A binder for D-aminoacyl-tRNA deacylase from an unclassified Clostridium faces a site of mixed chemistry. A strand edge offers backbone hydrogen bonds, nonpolar side chains offer surface to bury, and among them lie charged groups that are costly to strip of water. We follow a 67-residue minibinder through rounds of substitution, each applied to the parent sequence, meaning the best design so far. Every structure and every change in binding here is computed by a model, not measured.

Target sequence: MKIVLQRVSHASVTVDEKVIGAIGQGFLVLLGVSDTDTEEIADKMVDKLCKLRIFQDDQGKTNLSLADVGGELLVVSQFTLYADCRKGNRPSFIKAGAPELANRLYEYVVERCRTYVDKVEHGEFGADMKVELLNDGPFTLVLDSEEICR

Starting binder: RVYEFDIDQAPDGRTLTDPNFPGAVVIMRLPFEKDGERMVQVTLVDEDGKLRVVTRPAREDDAELFQ

Modelled complex:
């Protein structure tokens, strides 16, 4: 499971010119699901991202968590996190989860996040999504379950 | 500061690339300014399949990000 996490002052996702999810301060979470991902892996990844201390305190240090600032989550599926160009000029997505698995674990991640955070918004799996954000930094982290979960 | 970018869930056969990272797939580019210089934070999947976040000066092909 791969996550690209973006610290934001606000973010929203639009499908067909309609905003379908929007948050204030918190994280934009780009989620990539692999063909080997499980609910146990998802649990560990959600626990990690919700406990990161990357919001600035009154001294300008990244000591505050999502909970400390009342931060919100916008979770957007992004299978391109599993791009693989090793076999030619065109990217392949062989390691990306099949659509049914990816959608199920995407929904699972969203619901799991709601055990940590009151406001969890999400995109639409498989849709052409336009994401708008005000970056708080910029501050971007990458999380890979193969490095975190072993 | 307000930044806008598109996330495409269905890539067409064209790869978003960066000349400084041959063989990488670009996931997003976030424009910002540092000390009056236009900068881009690039999130990419490298040729080995590893997620990376890199910061570089903006180029002419990044100009659309600063509109």
């Amino acid at each position: 499971m791969k996550i690209v996490l973006q610290r934001v002052s606000h973010a929203s996702v639009t499908v067909d010119e309609k905003v379908i999810g929007a948050i204030g301060q918190g994280f934009l979470v780009l989620l990539g699901v692999s063909d080997t991902d499980t609910e146990e892996i998802a649990d560990k990844m959600v626990d990690k991202l919700c406990k990161l201390r990357i919001f600035q305190d009154d001294q300008g240090k990244t000591n505050l968590s999502l909970a400390d600032v009342g931060g919100e989550l916008l979770v957007v599926s992004q299978f391109t996190l599993y791009a693989d160009c090793r076999k030619g000029n065109r990217p392949s997505f062989i390691k990306a989860g099949a659509p049914e698995l990816a959608n199920r674990l995407y929904e699972y991640v969203v619901e799991r996040c709601r055990t940590y955070v009151d406001k969890v918004e999400h995109g639409e799996f498989g849709a052409d999504m336009k994401v708008e954000l005000l970056n708080d930094g910029p501050f971007t982290l990458v999380l890979d379950s193969e490095e975190i979960c072993r | 500061r307000v930044y806008e970018f598109d996330i495409d869930q269905a890539p067409d056969g064209r790869t978003l690339t960066d000349p400084n990272f041959p063989g990488a797939v670009v996931i997003m580019r976030l424009p910002f300014e540092k000390d009056g210089e236009r900068m881009v934070q690039v999130t990419l999947v490298d040729e080995d399949g590893k997620l990376r976040v890199v910061t570089r000066p903006a180029r002419e092909d990044d100009a659309e990000l600063f509109q």

The first round changes glutamate 4 to isoleucine and leucine 51 to methionine. Glu4, on the binder's first strand, lies near the like-charged target Glu132, while Leu51, on its fourth, rests against target Lys2, Val4 and Val142. With this pair, the binder is predicted to bind far less tightly, and the parent stays. No reliable bound arrangement emerges, so contacts cannot tell us which substitution is responsible.

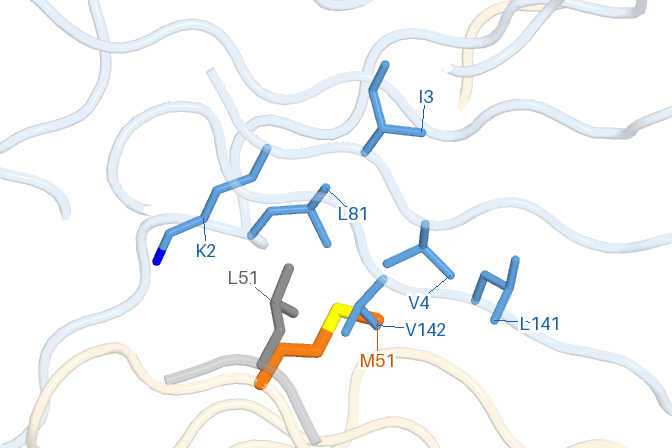
Leucine 51 to methionine, overlaid on the parent's pose, with the old side chain gray, the new one orange and target residues including Lys2, Val4 and Val142 blue. Here and below, any dashes link polar atoms that lie close in one sampled model; only those that persist from model to model count as bonds in the text.

Round two changes glutamine 9 to glycine, in a loop where the glutamine hydrogen bonds to the backbone of target Ser77. Carrying glycine, the binder is expected to attach more firmly, and it becomes the parent. The Gly9 backbone now bonds to target Asp128, and binder Phe5 gains contact with target Leu30. Glycine tolerates backbone angles that other residues resist, which may let this loop settle against the target.

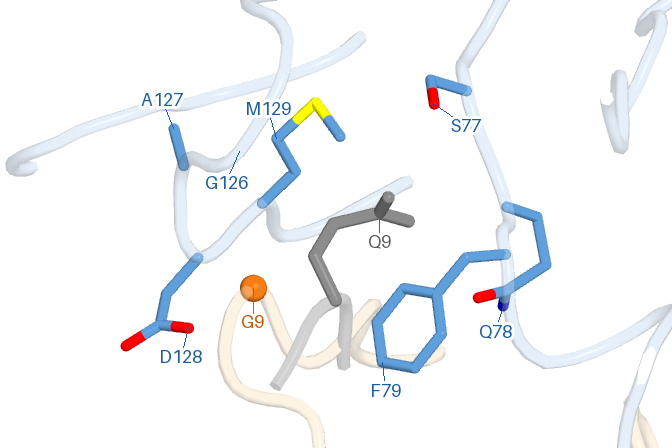
Glutamine 9 to glycine, beside target Ser77, Phe79 and Asp128.

Round three changes tyrosine 3 to lysine, phenylalanine 5 to methionine and aspartate 8 to methionine. Binder Tyr3 and Phe5 pair their backbones with target Leu133 and Val131, the Phe5 ring also reaches target Leu28 and Leu30, and binder Asp8 sits near target Asp128. In the model, this variant binds less strongly than the parent and is dropped. Met5 keeps its backbone bond but covers less nonpolar surface, Lys3 loses its bond, and Met8 only grazes the target. A loosened strand pairing is a plausible cause.

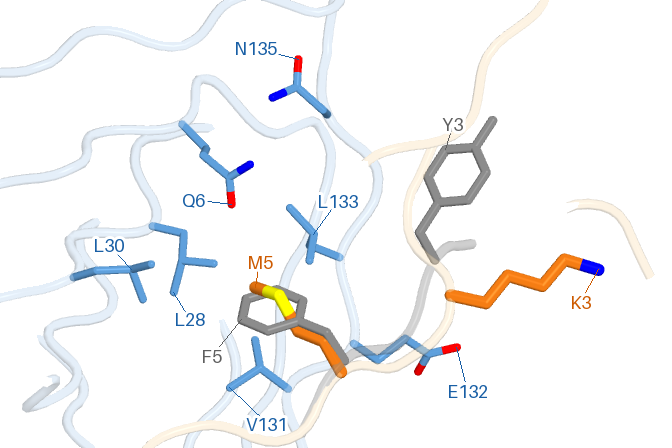
Phenylalanine 5 to methionine and tyrosine 3 to lysine, with target Leu28, Val131 and Leu133.

Round four changes phenylalanine 5 to leucine and aspartate 8 to proline, starting from the same nonpolar contacts and neighbouring negative charges. The variant's predicted engagement intensifies, and both substitutions are kept. Leu5 retains the backbone bond to target Val131, and Pro8 brushes target Phe79, although binder Glu4 and Ile7 lose some packing. Relief of charge repulsion or a stiffer loop could explain the gain, but neither substitution is tested alone.

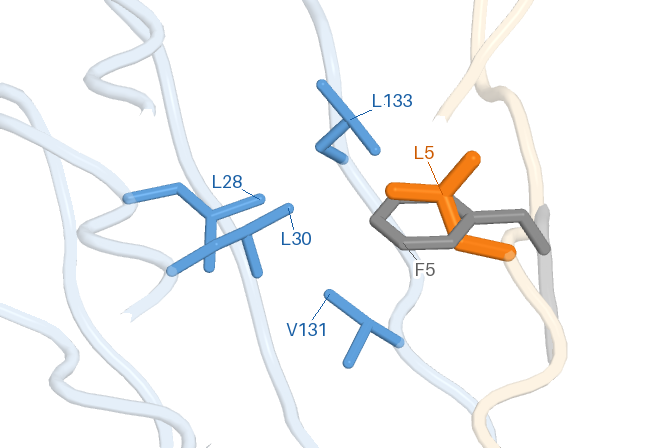
Phenylalanine 5 to leucine, among target Leu28, Leu30, Val131 and Leu133.

Round five changes valine 2 to threonine, threonine 17 to arginine and glutamate 60 to alanine. Val2 leans on target Glu132, while the binder's loop residue Thr17 and helical Glu60 make no lasting contact. Predicted affinity improves over the parent, and all three carry forward. Thr2 additionally touches target Leu133, Arg17 hydrogen bonds to the backbone of target Asn89, and Ala60 still has no steady partner. The wider footprint may be what helps.

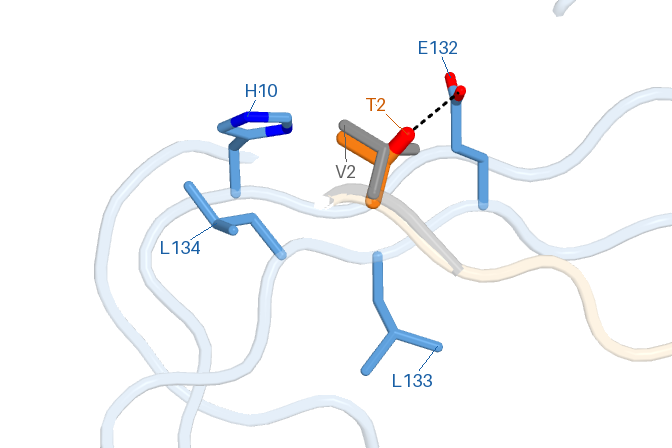
Valine 2 to threonine, near target His10, Glu132 and Leu133.

Round six changes alanine 10 to tryptophan, at a loop position that skims target Phe79. Following this substitution, modelled binding is reduced, so alanine stays. The indole does reach target Pro99, but an added contact need not be a net gain: fitting so much bulk may strain the loop.

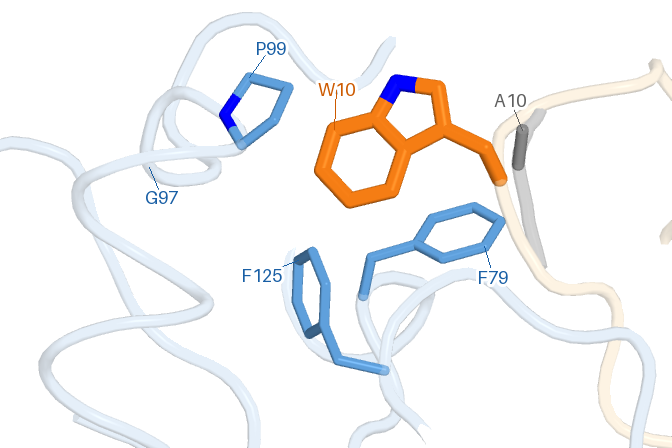
Alanine 10 to tryptophan, with target Phe79 and Pro99.

Round seven changes threonine 15 to valine and threonine 55 to asparagine. Loop residue Thr15 lies against target Pro91, while Thr55, on the binder's fourth strand, has no steady partner. With both, the binder appears in the model to bind more tightly, and it becomes the parent. The contacts are unchanged. Valine resembles threonine with a methyl in place of the hydroxyl, which may better suit proline's nonpolar ring, though Asn55 could also contribute.

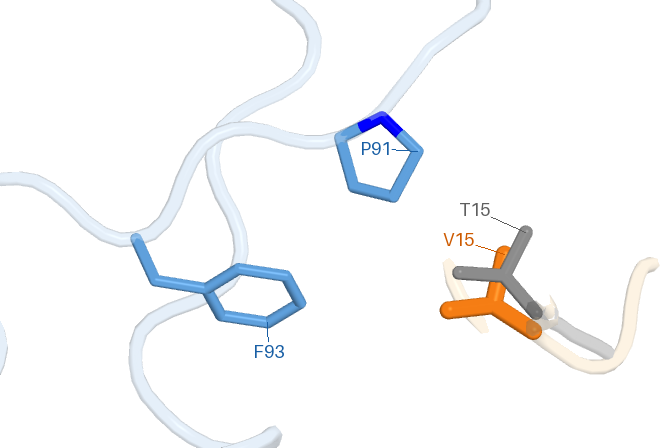
Threonine 15 to valine, beside target Pro91 and Phe93.

Round eight changes glutamate 4 to aspartate. In the current parent, Glu4 lies along target Lys130. Carrying aspartate, the binder is predicted to attach less firmly, and glutamate stays. Asp4 hardly reaches that lysine, and the pose shifts: despite some new contacts elsewhere, binder Pro11 leaves target Phe79 and Phe93, and binder Leu30 leaves target Gln6. Since charge is conserved, shorter reach or aspartate's poorer fit in strands probably matters.

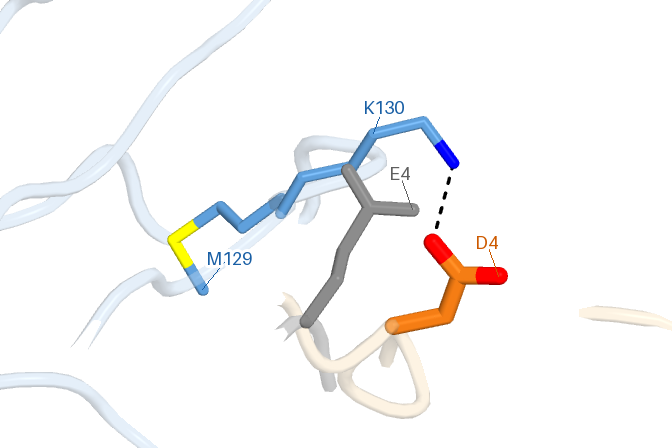
Glutamate 4 to aspartate near target Met129 and Lys130, with the parent overlaid on the new pose.

Round nine changes arginine 17 to lysine, glutamine 41 to lysine and lysine 50 to glutamate. Arg17 bonds to target Asn89, third-strand Gln41 touches target Pro138 and bonds to target Thr140, and binder Lys50 grazes target Glu147. The variant is computed to bind far less strongly than the parent and is discarded. It cannot be placed on the target with confidence, so lost hydrogen bonds and repulsion from target Glu147 are only conjectures.

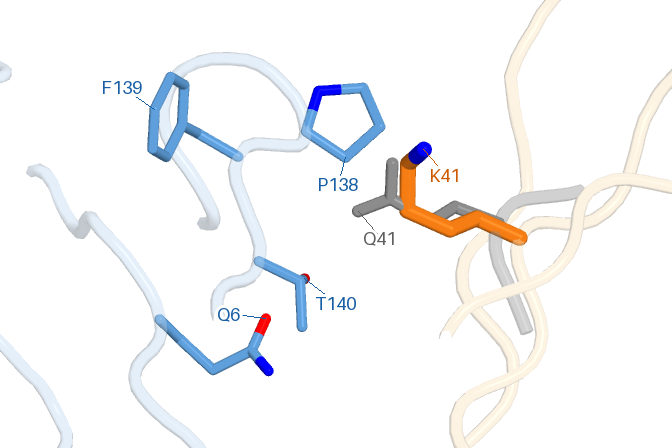
Glutamine 41 to lysine, with target Gln6, Pro138 and Thr140.

Round ten changes alanine 10 to phenylalanine, methionine 28 to asparagine and glutamate 47 to histidine. All three make only glancing contact: Ala10 with target Phe79, second-strand Met28 around target Gln6, and loop residue Glu47 with target Arg86. Predicted engagement fades, and the parent stands. Each new residue engages those neighbours more fully, yet binder Pro8 and Pro11 lose their hold on target Phe79, and binder Asp12 nears target Asp128. As in round six, a large ring at position 10 may disturb the loop.

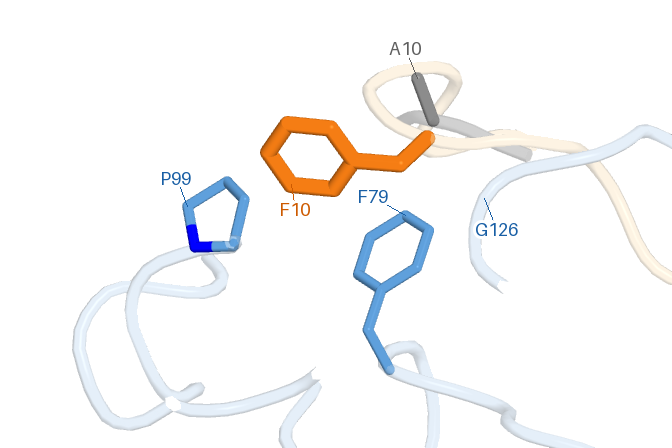
Alanine 10 to phenylalanine, with target Phe79, Pro99 and Gly126.

Round eleven changes leucine 30 to arginine and glutamate 47 to aspartate. The binder's Leu30, on its second strand, covers target Gln6 and Pro138, while its Glu47 skims target Arg86. Predicted affinity declines steeply, and neither substitution is kept. There is no dependable pose to inspect, though forcing a charge into a packed position would be costly.

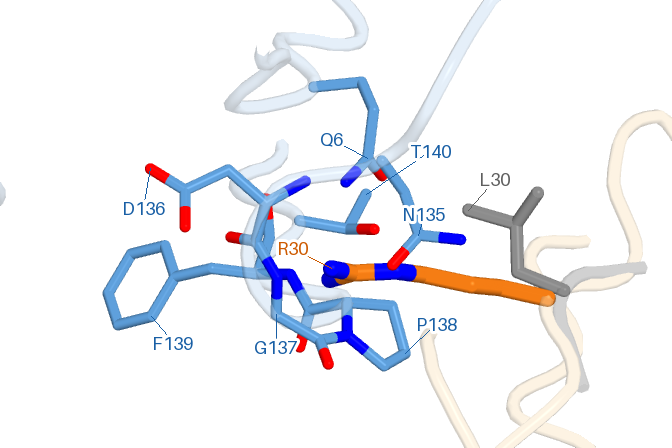
Leucine 30 to arginine, overlaid on the parent's pose near target Gln6, Asn135 and Pro138.

Round twelve changes threonine 2 to valine and leucine 30 to phenylalanine. The threonine touches target Glu132 and Leu133, and the leucine target Gln6 and Pro138. Following these substitutions, computed binding is essentially unaltered, and the parent is retained. Phe30 adds contact with target Leu133 and Asn135 while binder Val2 loosens, so a gain and a loss may cancel.

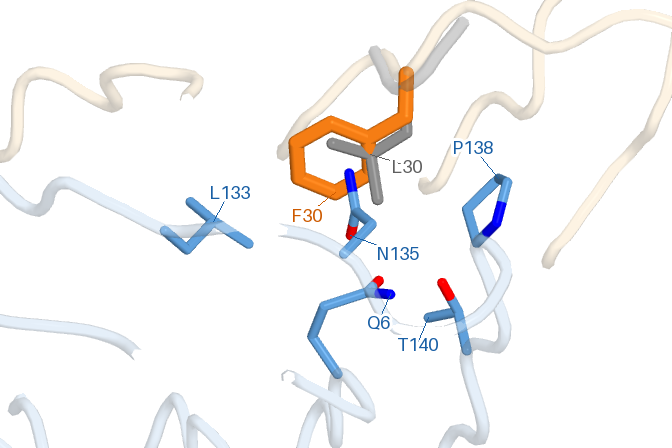
Leucine 30 to phenylalanine, among target Gln6, Leu133, Asn135 and Pro138.

Round thirteen changes threonine 2 to lysine, tyrosine 3 to asparagine and leucine 30 to tryptophan. This involves the same contacts, plus the backbone bond from Tyr3 to target Leu133. With these three, the binder is predicted to bind much less tightly and is set aside. Trp30 still meets target Gln6 and reaches target Leu133, but binder Lys2 and Asn3 hold no steady contact, suggesting that the strand's end peels away.

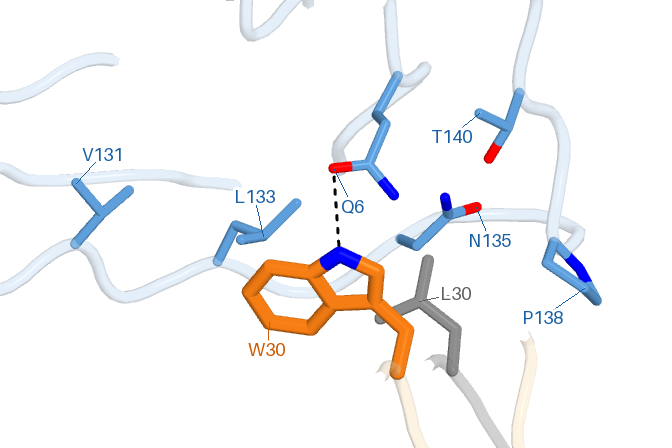
Leucine 30 to tryptophan, with target Gln6, Leu133 and Pro138.

Round fourteen changes proline 8 to lysine and valine 45 to alanine. Pro8 by now rests on target Phe79, and third-strand Val45 on target Leu81. Carrying both substitutions, the binder is expected to attach less firmly, so the parent stays. Neither new side chain makes more than fleeting contact, and binder Leu51 trades target Val4 for target Leu81. Lost nonpolar packing at either site could be responsible.

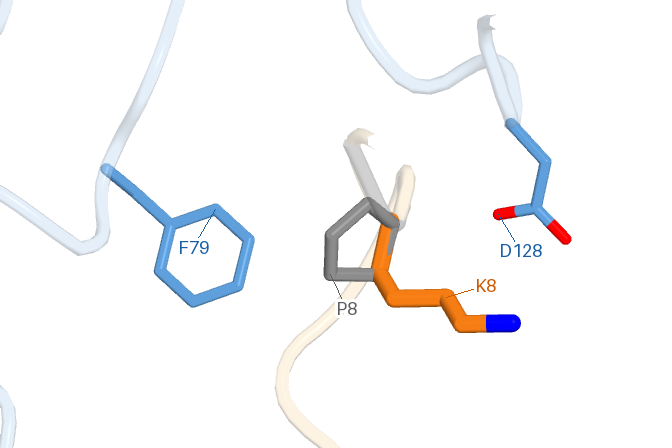
Proline 8 to lysine, beside target Phe79 and Asp128.

Round fifteen changes tyrosine 3 to methionine, glutamate 4 to arginine and proline 8 to aspartate. The original residues meet target Leu133, Lys130 and Phe79, respectively. The modelled variant binds less strongly than the parent and is dropped. Met3 preserves the backbone bond, but Arg4 sits near target Lys130 and Asp8 near target Asp128, making repulsion between like charges a likely cost.

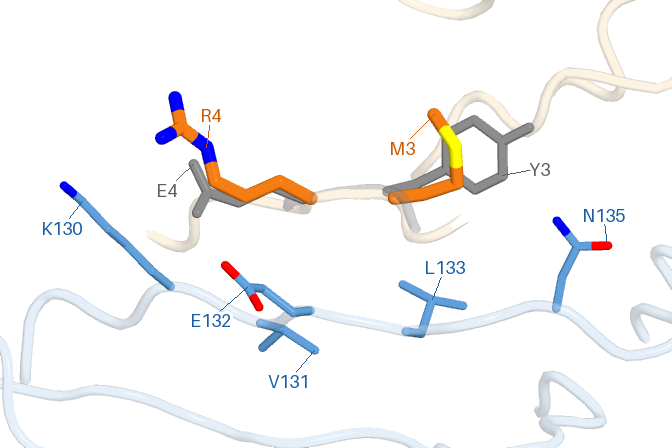
Tyrosine 3 to methionine and glutamate 4 to arginine, along target Lys130, Glu132 and Leu133.

Round sixteen changes leucine 5 to serine, isoleucine 7 to leucine and threonine 43 to histidine. Leu5 and Ile7 pair with the backbone of target Val131 and Met129, and third-strand Thr43 touches target Val4. Predicted engagement fades sharply, and the parent is kept. No trustworthy pose remains, so weaker strand pairing and crowding by histidine are possibilities only.

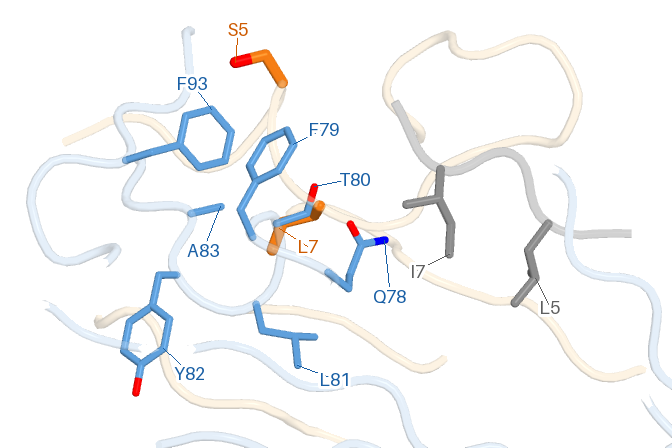
Isoleucine 7 to leucine and leucine 5 to serine, overlaid on the parent's pose, with target Phe79, Leu81 and Phe93.

Round seventeen changes leucine 5 to methionine and valine 53 to threonine. The Leu5 side chain lies on target Leu133, and fourth-strand Val53 on target Thr140. Following these substitutions, predicted binding is reduced, and neither is adopted. Met5 keeps its backbone bond while packing instead against target Leu30 and Val131, and Thr53 retains its partner. These contacts do not readily explain the decline.

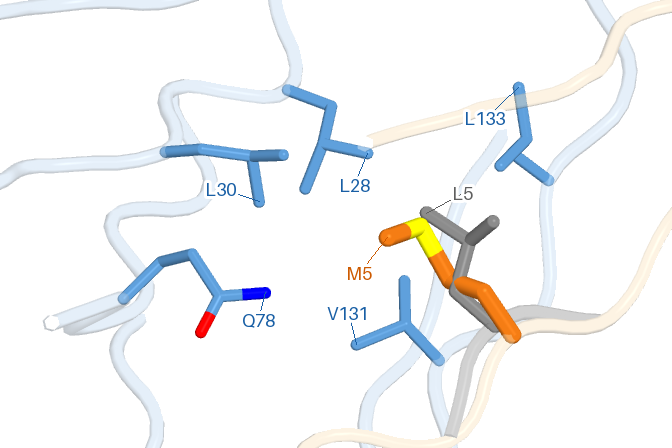
Leucine 5 to methionine, among target Leu28, Leu30, Val131 and Leu133.

The best design is therefore the parent from round seven, predicted to bind far better than the start. Its new residues are Thr2, Leu5, Pro8, Gly9, Val15, Arg17, Asn55 and Ala60.

Final binder: RTYELDIPGAPDGRVLRDPNFPGAVVIMRLPFEKDGERMVQVTLVDEDGKLRVVNRPARADDAELFQ

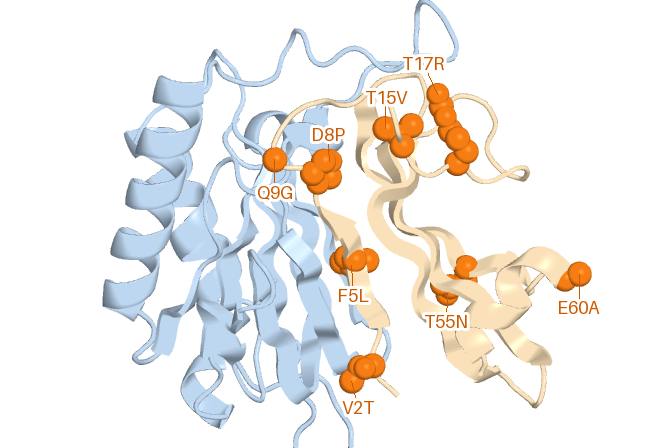
The final complex, with the target pale blue, the binder pale orange and side chains that differ from the start as orange spheres.

The predictions favor a binder whose positions 3, 5 and 7 pair backbone to backbone with target Leu133, Val131 and Met129, and the best design has tyrosine, leucine and isoleucine there. Between them, acidic residues face target Lys130, with glutamate preferred to aspartate at 4 and Asp6 forming a salt bridge. The following loop fares best with proline at 8, glycine at 9 and a small residue at 10, leaving Pro11 on target Phe79 and Phe93. Further along, binder Val15 covers target Pro91 and binder Arg17 reaches the backbone of target Asn89.

Across the binder's sheet, the favored contacts are uncharged: leucine or perhaps phenylalanine at 30, hydrogen-bonding glutamine at 41, threonine at 43, and aliphatic side chains at 45, 51 and 53. The predictions argue against bulk at 10, like charges beside target Asp128 or Lys130, positive charge at 30 or 41, and anything that frays the paired strand. Only the preferences at binder positions 4, 9 and 10 rest on single substitutions, so the others are more tentative.